The target is a bacterial Roadblock/LAMTOR2 domain-containing protein. Its binding site combines an exposed β-strand edge with a neighbouring, largely hydrophobic helical surface.

Target sequence: MISRPSQLVFVDRPTLQRVEREMRRVAREHRLTALGLIDRTGLLLAAVGDLPLPPDQMGATAAGVFSAVSAIVHPAEGFEFTVQLASGGIHLHFREVDPRLFLCAFYMDPATSLSCSSVLRDLSELASHLLADQTADKRKLGNLELITEKLDELFSKPN

The starting design was a 63-residue minibinder: MRIDIDFDVEDGEVSARVRPLDDDLDDDELEELQERAREVAEEFKEGPDLGFLEELASAVLGA

Computed backbone of the complex, before any changes:
């Protein structure tokens, strides 16, 4: 029995690597300063780019914002919204992936706002599909702890 | 239903605007969503999320 997600989300390593690779490609092509895949408790499962705050703070803040806004909108598929800071110079764009996960894009380029919604929609559909397919991971039950270590490695290395 | 919600955070103030992307909402529904969005904006002001958002803006502007 795989451990329940009271503290961890089950994602096998190849699936997470593929999602992260697509996130990196998207962030470069569309000038996102940073892009994160986050669960409802604020755990940053994957992230690319340059976060302006420490990863645990970004994850916790994003989850708090996502939860507060979710209380307004009927929970429909494809839920998304934007938070603008500094008179519109800073954007956070949120898009639900599934009931437990969402994407948060951080960008400052106004040209990005023209494509961000469709780009995050395509990425969220890919991520949702890949995460659903990993249930056939009968050989890889022991990979759950890698998510936390991977996130720490990505954000604690100076480079 | 597709909705775009813009939260604007500046100088300790938070405001919210709801913009329906489809024309499926009547005036009463839009007004209700707008009021709920204002309630969320008040929660940002009173919670720790506002401090983090202001710190993020400060870090970006200071760079």
């Amino acid at each position: 029995m795989i451990s329940r997600p009271s503290q961890l989300v089950f994602v096998d390593r190849p699936t997470l690597q593929r999602v992260e690779r697509e996130m990196r490609r998207v962030a470069r092509e569309h000038r996102l300063t940073a892009l994160g895949l986050i669960d409802r408790t604020g755990l940053l499962l994957a992230a690319v780019g340059d976060l302006p705050l420490p990863p645990d703070q970004m994850g916790a803040t994003a989850a708090g914002v996502f939860s507060a806004v979710s209380a307004i909108v009927h929970p429909a598929e494809g839920f998304e919204f934007t938070v603008q800071l500094a008179s519109g110079g800073i954007h956070l764009h949120f898009r639900e992936v599934d009931p437990r996960l969402f994407l948060c894009a951080f960008y400052m380029d106004p040209a990005t706002s023209l494509s961000c919604s469709s780009v995050l929609r395509d990425l969220s559909e890919l991520a949702s599909h890949l995460l659903a397919d990993q249930t056939a991971d009968k050989r890889k039950l022991g990979n759950l702890e890698l998510i936390t270590e991977k996130l720490d490695e990505l954000f604690s290395k100076p480079n | 239903m597709r909705i775009d919600i813009d939260f604007d955070v500046e100088d300790g103030e938070v405001s919210a605007r709801v913009r329906p992307l489809d024309d499926d909402l009547d005036d009463d529904e839009l007004e209700e969503l707008q009021e709920r969005a204002r309630e969320v904006a008040e929660e940002f002001k009173e919670g720790p999320d506002l401090g983090f958002l202001e710190e993020l803006a400060s870090a970006v502007l200071g760079a």

The binder's first strand paired with target T82 and Q84 through backbone hydrogen bonds. Its first helix lay against target V65, A68, V69 and I72, and its second reached target residues including P52, L85 and I90. All structures and binding effects described here are model predictions, so experiments might show something different. Each mutant was made from, and compared with, the working design, meaning the best one so far.

## Mutant 1: position 5

I5->Q was expected to reduce affinity. In the binder's strand, I5 had rested against target F81 while its backbone bonded to target T82. With glutamine, the model could not place the binder reliably, suggesting that a polar amide suited this hydrophobic spot poorly.

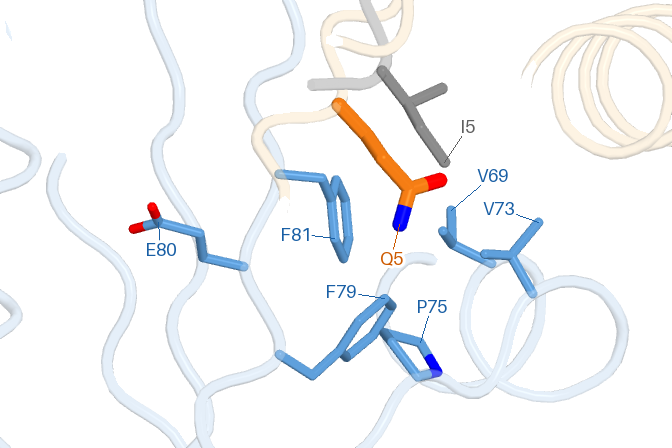
I5->Q near target V73 and F81, with the old side chain gray, the new one orange and target residues blue. In every panel, a dashed line is a polar contact in that particular model; the text goes by what most predictions agree on, which may be fewer bonds.

## Mutant 2: position 59

A59->K left the modelled interaction about as strong as before. The second-helix alanine had only grazed target P52, whereas lysine reached target L53, and binder I5 gained contact with target F79. These additions brought no clear benefit, so alanine stayed.

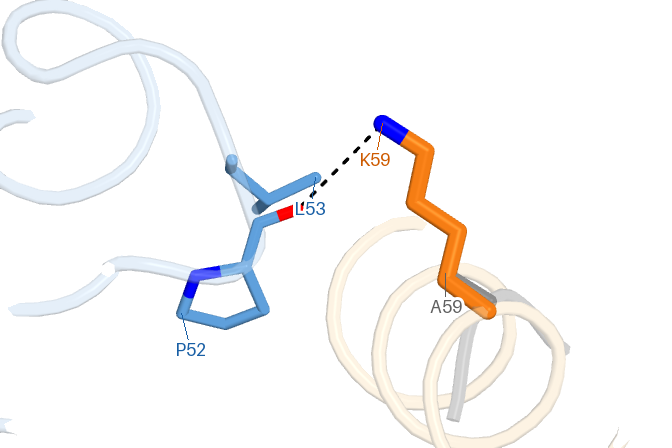
A59->K beside target P52 and L53.

## Mutant 3: positions 5, 36 and 52

I5->K/R36->E/F52->W was less likely to bind, by the model. The original residues had touched target F81, I72 and T61, respectively, but the mutant had no dependable binding arrangement. A charge at hydrophobic position 5 was one possible cause, though the charge reversal or the bulkier ring could also have mattered.

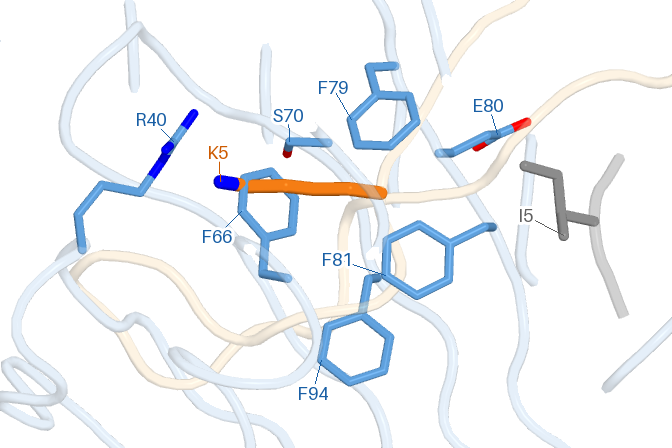
I5->K, overlaid on the earlier design's pose, near target F79, E80 and F81.

## Mutant 4: position 44

The predicted effect of F44->Y was negative. From the binder's first helix, F44 had covered target V65, A68 and V69. Tyrosine added only a hydroxyl, yet the binder's placement became uncertain, perhaps because this nonpolar patch offered the hydroxyl no hydrogen-bond partner.

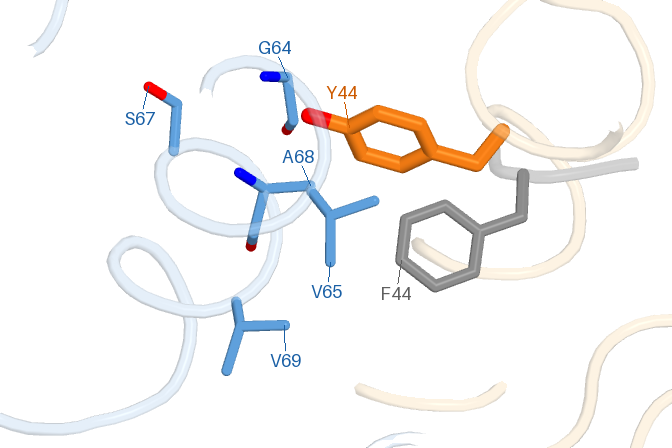
F44->Y, overlaid on the earlier design's pose, beside target V65, A68 and V69.

## Mutant 5: position 55

E55->D made little difference to predicted affinity and was not kept. The second-helix glutamate had brushed target L53 and Q57, and the shorter aspartate brushed only L53. Hydrogen bonds from the binder's strand to target T82, Q84 and S87 also disappeared, so the contacts did not explain the neutral result.

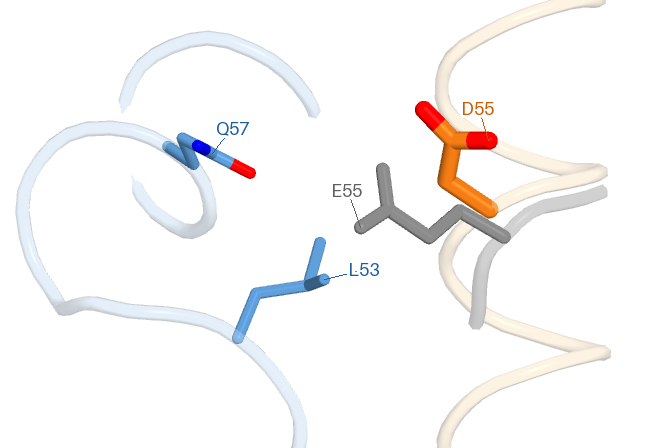
E55->D near target L53 and Q57.

## Mutant 6: positions 8, 10 and 56

D8->F/E10->D/L56->V was predicted to stabilize the complex and became the working design. On the binder's strand, F8 lay against target Q84, which aspartate had hardly reached, and D10 preserved the hydrogen bond to target S87. In the second helix, V56 still touched target P52 and L53 but exchanged M58 for L85.

Binder E39 also gained contact with target I72, and binder E55 formed a hydrogen bond to target Q57. The extra packing may have helped, but this mutant alone could not divide the credit among its changes.

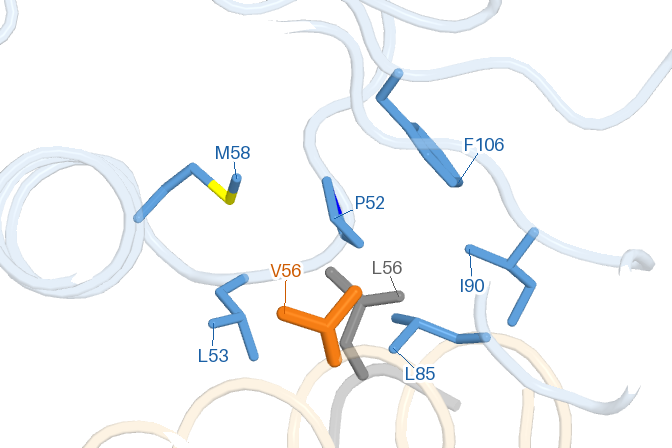
L56->V among target P52, L53, M58 and L85.

## Mutant 7: positions 5, 10 and 53

With I5->Y/D10->Q/L53->E, the modelled interaction got weaker. Binder I5 had contacted target V73 and F81, binder D10 had bonded to target S87, and binder L53 had sat against target V65 and V83. No convincing complex emerged afterwards. Burying glutamate between valines or crowding in tyrosine could have been costly, but neither was tested alone.

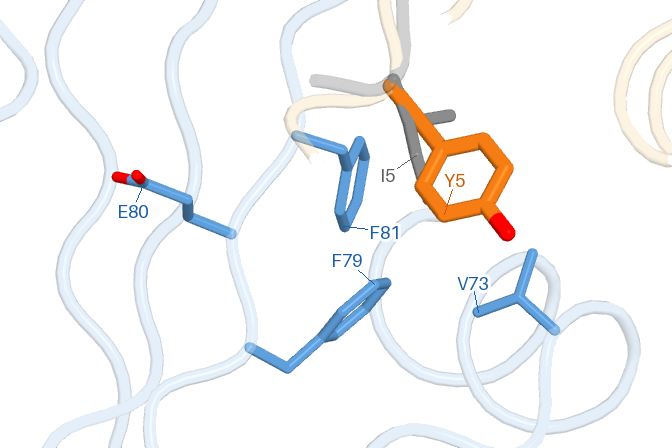
I5->Y near target V73, F79 and F81.

## Mutant 8: position 4

D4->I was expected to enhance affinity and was carried forward. The strand aspartate had made no lasting target contact, whereas isoleucine leaned on target E80. It plausibly helped both by covering the nonpolar stem of that glutamate and by removing a negative charge from its vicinity.

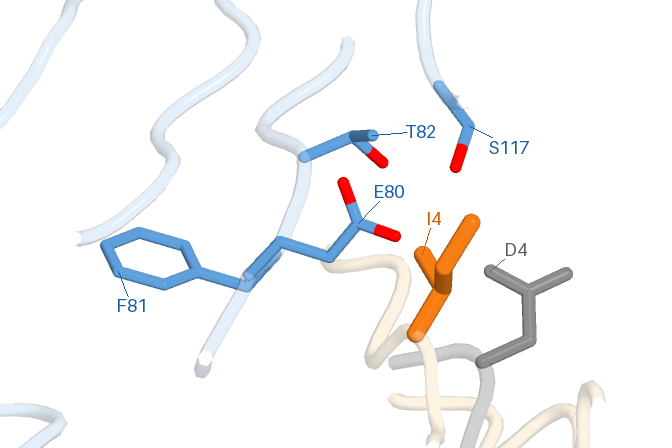
D4->I beside target E80, F81 and T82.

## Mutant 9: position 52

F52->Q made the design more likely to bind, by the model, and was retained. Both side chains met target T61 from the second helix. Elsewhere, binder F44 gained contact with target A68, while binder E55 lost contact with target L53. Glutamine may have suited a polar threonine neighbour better, although the contacts offered no clear explanation.

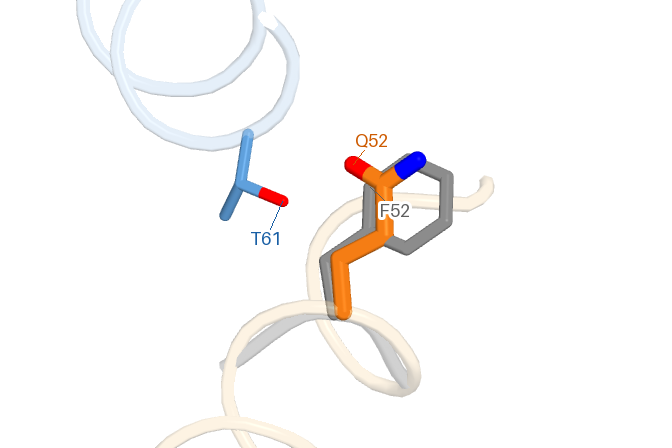
F52->Q next to target T61.

## Mutant 10: positions 7, 9 and 43

F7->L/V9->Q/E43->R was predicted to destabilize the complex greatly. Binder F7 had spanned target V69, F81 and V83, but leucine reached only V83. Binder Q9 gave up valine's contact with target L85 and merely skimmed A86 and S87. Both positions lost their backbone hydrogen bonds, and binder D10 lost its bond to target S87.

In the first helix, R43 kept target I72 and added A68. This and other gains apparently could not offset the loosened strand pairing, for which no single change could be blamed.

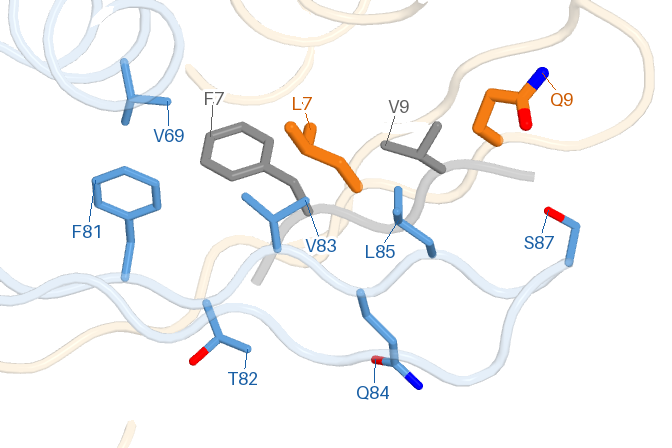
F7->L/V9->Q near target V69, F81, V83 and L85.

## Mutant 11: position 39

The predicted effect of E39->R was neutral, so glutamate remained. Either side chain touched target I72 from the first helix, suggesting that the contact relied on the carbon chain more than on the charged tip.

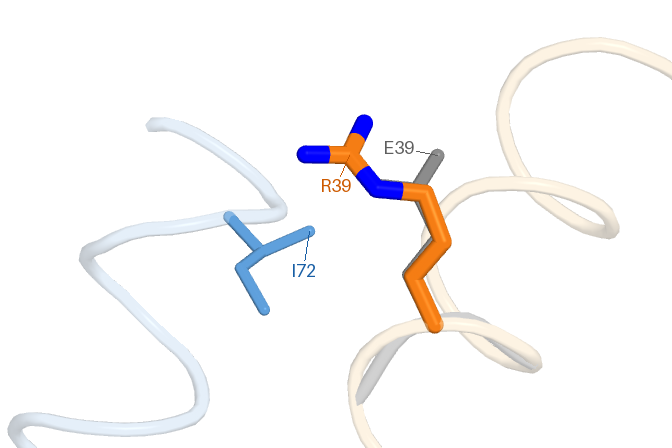
E39->R beside target I72.

## Mutant 12: position 9

V9->L was expected to reduce affinity sharply. Leucine preserved the backbone bond to target Q84 and the contact with L85, and even added V83, while binder F44 lost target A68. These small shifts hardly explained so large a drop. Valine's compact, β-branched shape, which favors strands, may have fitted better.

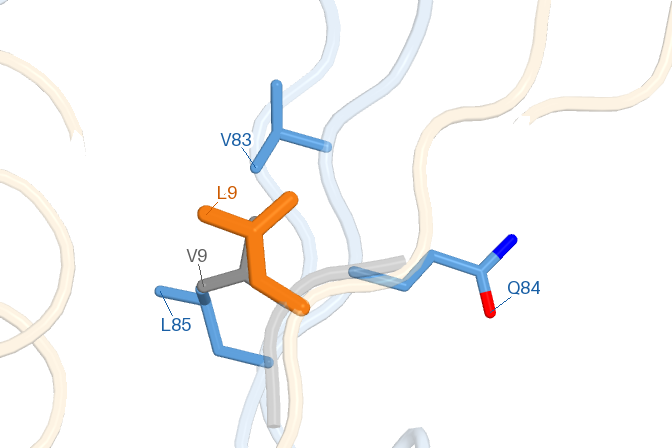
V9->L alongside target V83, Q84 and L85.

## Mutant 13: position 8

F8->N weakened the modelled interaction. Asparagine scarcely reached target Q84, where the ring had lain, and binder R36 and F44 lost target V73 and A68, respectively. Since the original aspartate had also made little contact, a broad nonpolar side chain seemed more useful here than a short polar one.

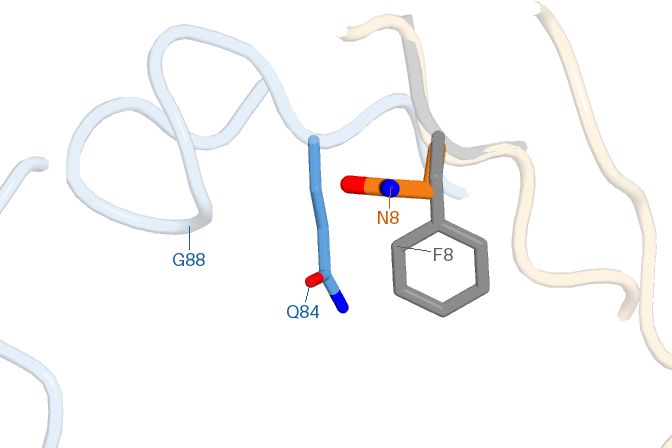
F8->N near target Q84 and G88.

## Mutant 14: position 49

D49->I had a positive predicted effect and joined the working design. Both residues contacted target V65 from the second helix, but isoleucine gave it a hydrophobic partner, probably avoiding the cost of stripping water from a carboxylate. The gain came even though binder F44 lost target V65 and A68, and binder Q52 lost target T61.

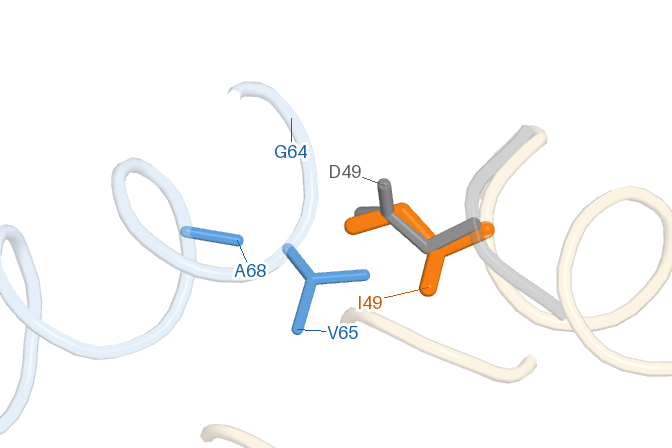
D49->I beside target G64, V65 and A68.

## Mutant 15: positions 7, 53 and 57

By the model, F7->L/L53->I/A57->Q was far less likely to bind. Binder L7 held its backbone bonds and its contact with target V83, but again lost V69 and F81. Binder I53 still touched target V65 and V83, and binder Q57 put a polar side chain where alanine had met target L85.

New backbone bonds formed to target E80 and A86, while the bond to S87 vanished. Losing the aromatic ring was a plausible cause, though it was never isolated.

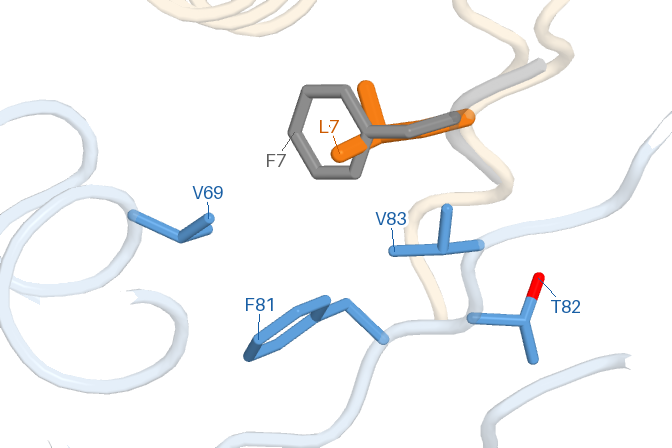
F7->L among target V69, F81 and V83.

## Mutant 16: position 5

I5->K was predicted to destabilize the complex severely. Like isoleucine, lysine touched target V73 and bonded to T82 through its backbone, but binder R36 and E39 lost target V73 and I72, respectively. The likely penalty was a charge in nonpolar surroundings, consistent with the earlier result for polar glutamine.

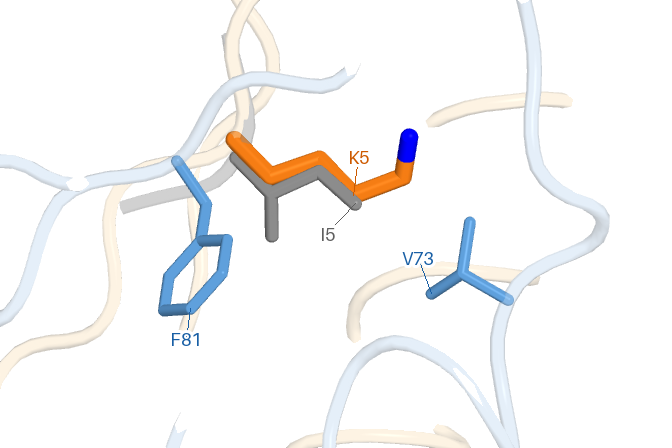
I5->K near target V73 and F81.

## Mutant 17: position 9

The modelled interaction became much weaker with V9->W. Tryptophan kept the contact with target L85 and the backbone bond to Q84, and added a bond to A86. However, binder A57 lost target L85 and binder E39 lost target I72. As with leucine, extra bulk may have disturbed how the helices settled.

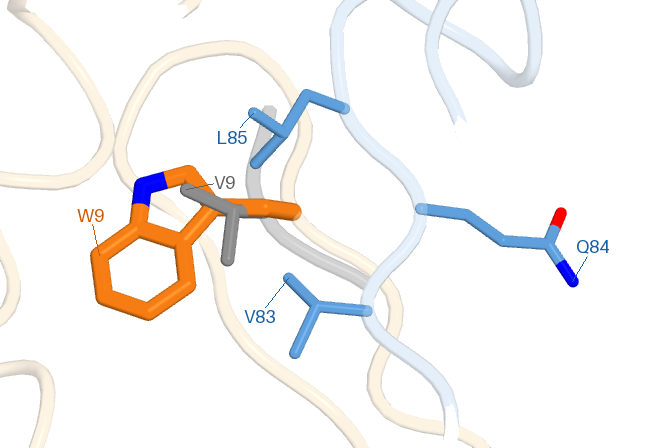
V9->W alongside target V83, Q84 and L85.

## Mutant 18: position 60

V60->A left expected affinity essentially unchanged and was not adopted. The smaller second-helix residue still reached target I90 and F106, but no longer M108. Its neighbours may have compensated, as binder A59 picked up target P52 and L53 while binder V56 traded target P52 for M58.

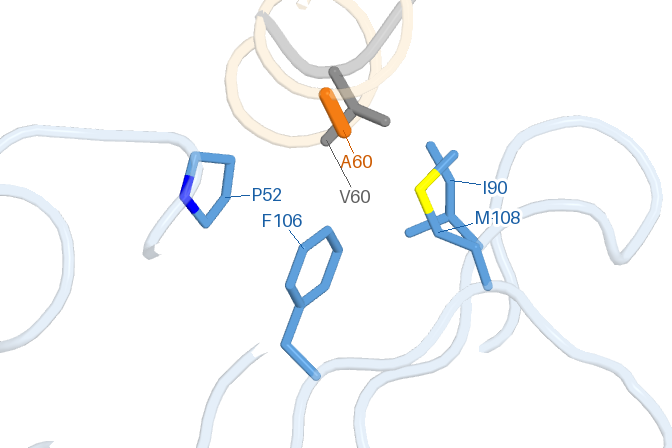
V60->A among target P52, I90, F106 and M108.

## Mutant 19: position 39

E39->R, now tried with binder I49 in place, again had no appreciable predicted effect and was not kept. Arginine maintained glutamate's contact with target I72, although binder E43 lost its own. Either charge seemed acceptable here.

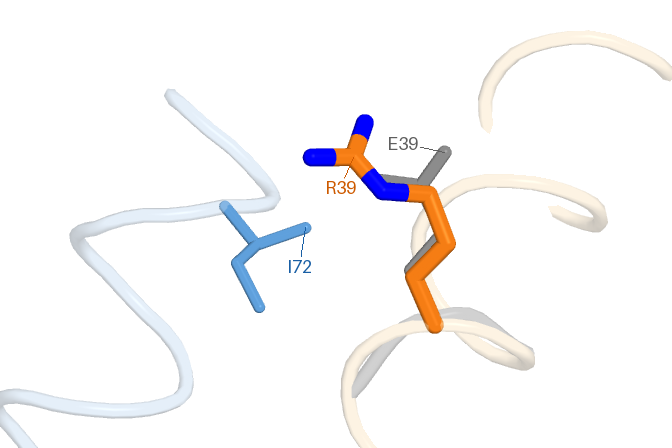
E39->R next to target I72.

## The final design and the target's preferences

The best design carried D4->I/D8->F/E10->D/D49->I/F52->Q/L56->V. It was far more likely to bind than the starting design, by the model, and its interface was predicted with confidence.

Final sequence: MRIIIDFFVDDGEVSARVRPLDDDLDDDELEELQERAREVAEEFKEGPILGQLEEVASAVLGA

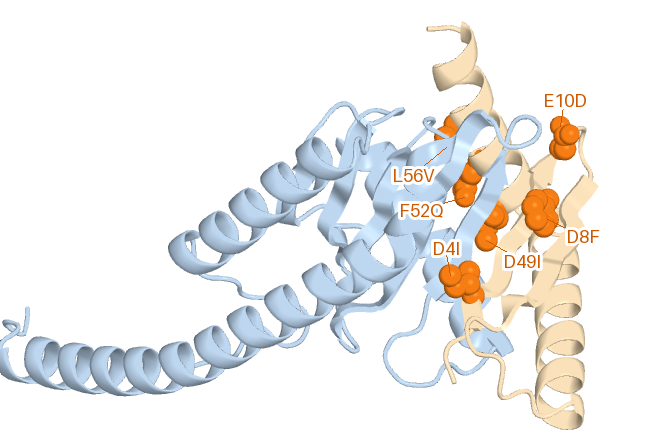
The final complex, with the target pale blue, the binder pale orange and side chains that differ from the start as orange spheres.

The predictions favored a binder strand paired with target T82 and Q84 and carrying well-fitted hydrophobic side chains: isoleucine at position 5 against target V73, compact valine at 9 against target L85, and probably phenylalanine at 7 across target V69, F81 and V83. Between and beside these, binder I4 and F8 were preferred to short polar residues over target E80 and Q84, while binder D10 supplied a hydrogen bond to target S87.

On the helices, the predictions favored nonpolar cover for target V65 and V69, with isoleucine at binder position 49 and phenylalanine at 44, alongside binder V40 and L53. Glutamine was preferred to phenylalanine at binder position 52, while 39, 55, 59 and 60 tolerated the substitutions tried.

The changes to avoid, by the model, were polar or charged residues at binder position 5, larger side chains at 9, a hydroxyl on the ring at 44 and probably loss of the ring at 7. Suitable shape and polarity appeared to matter more than simply adding contacts.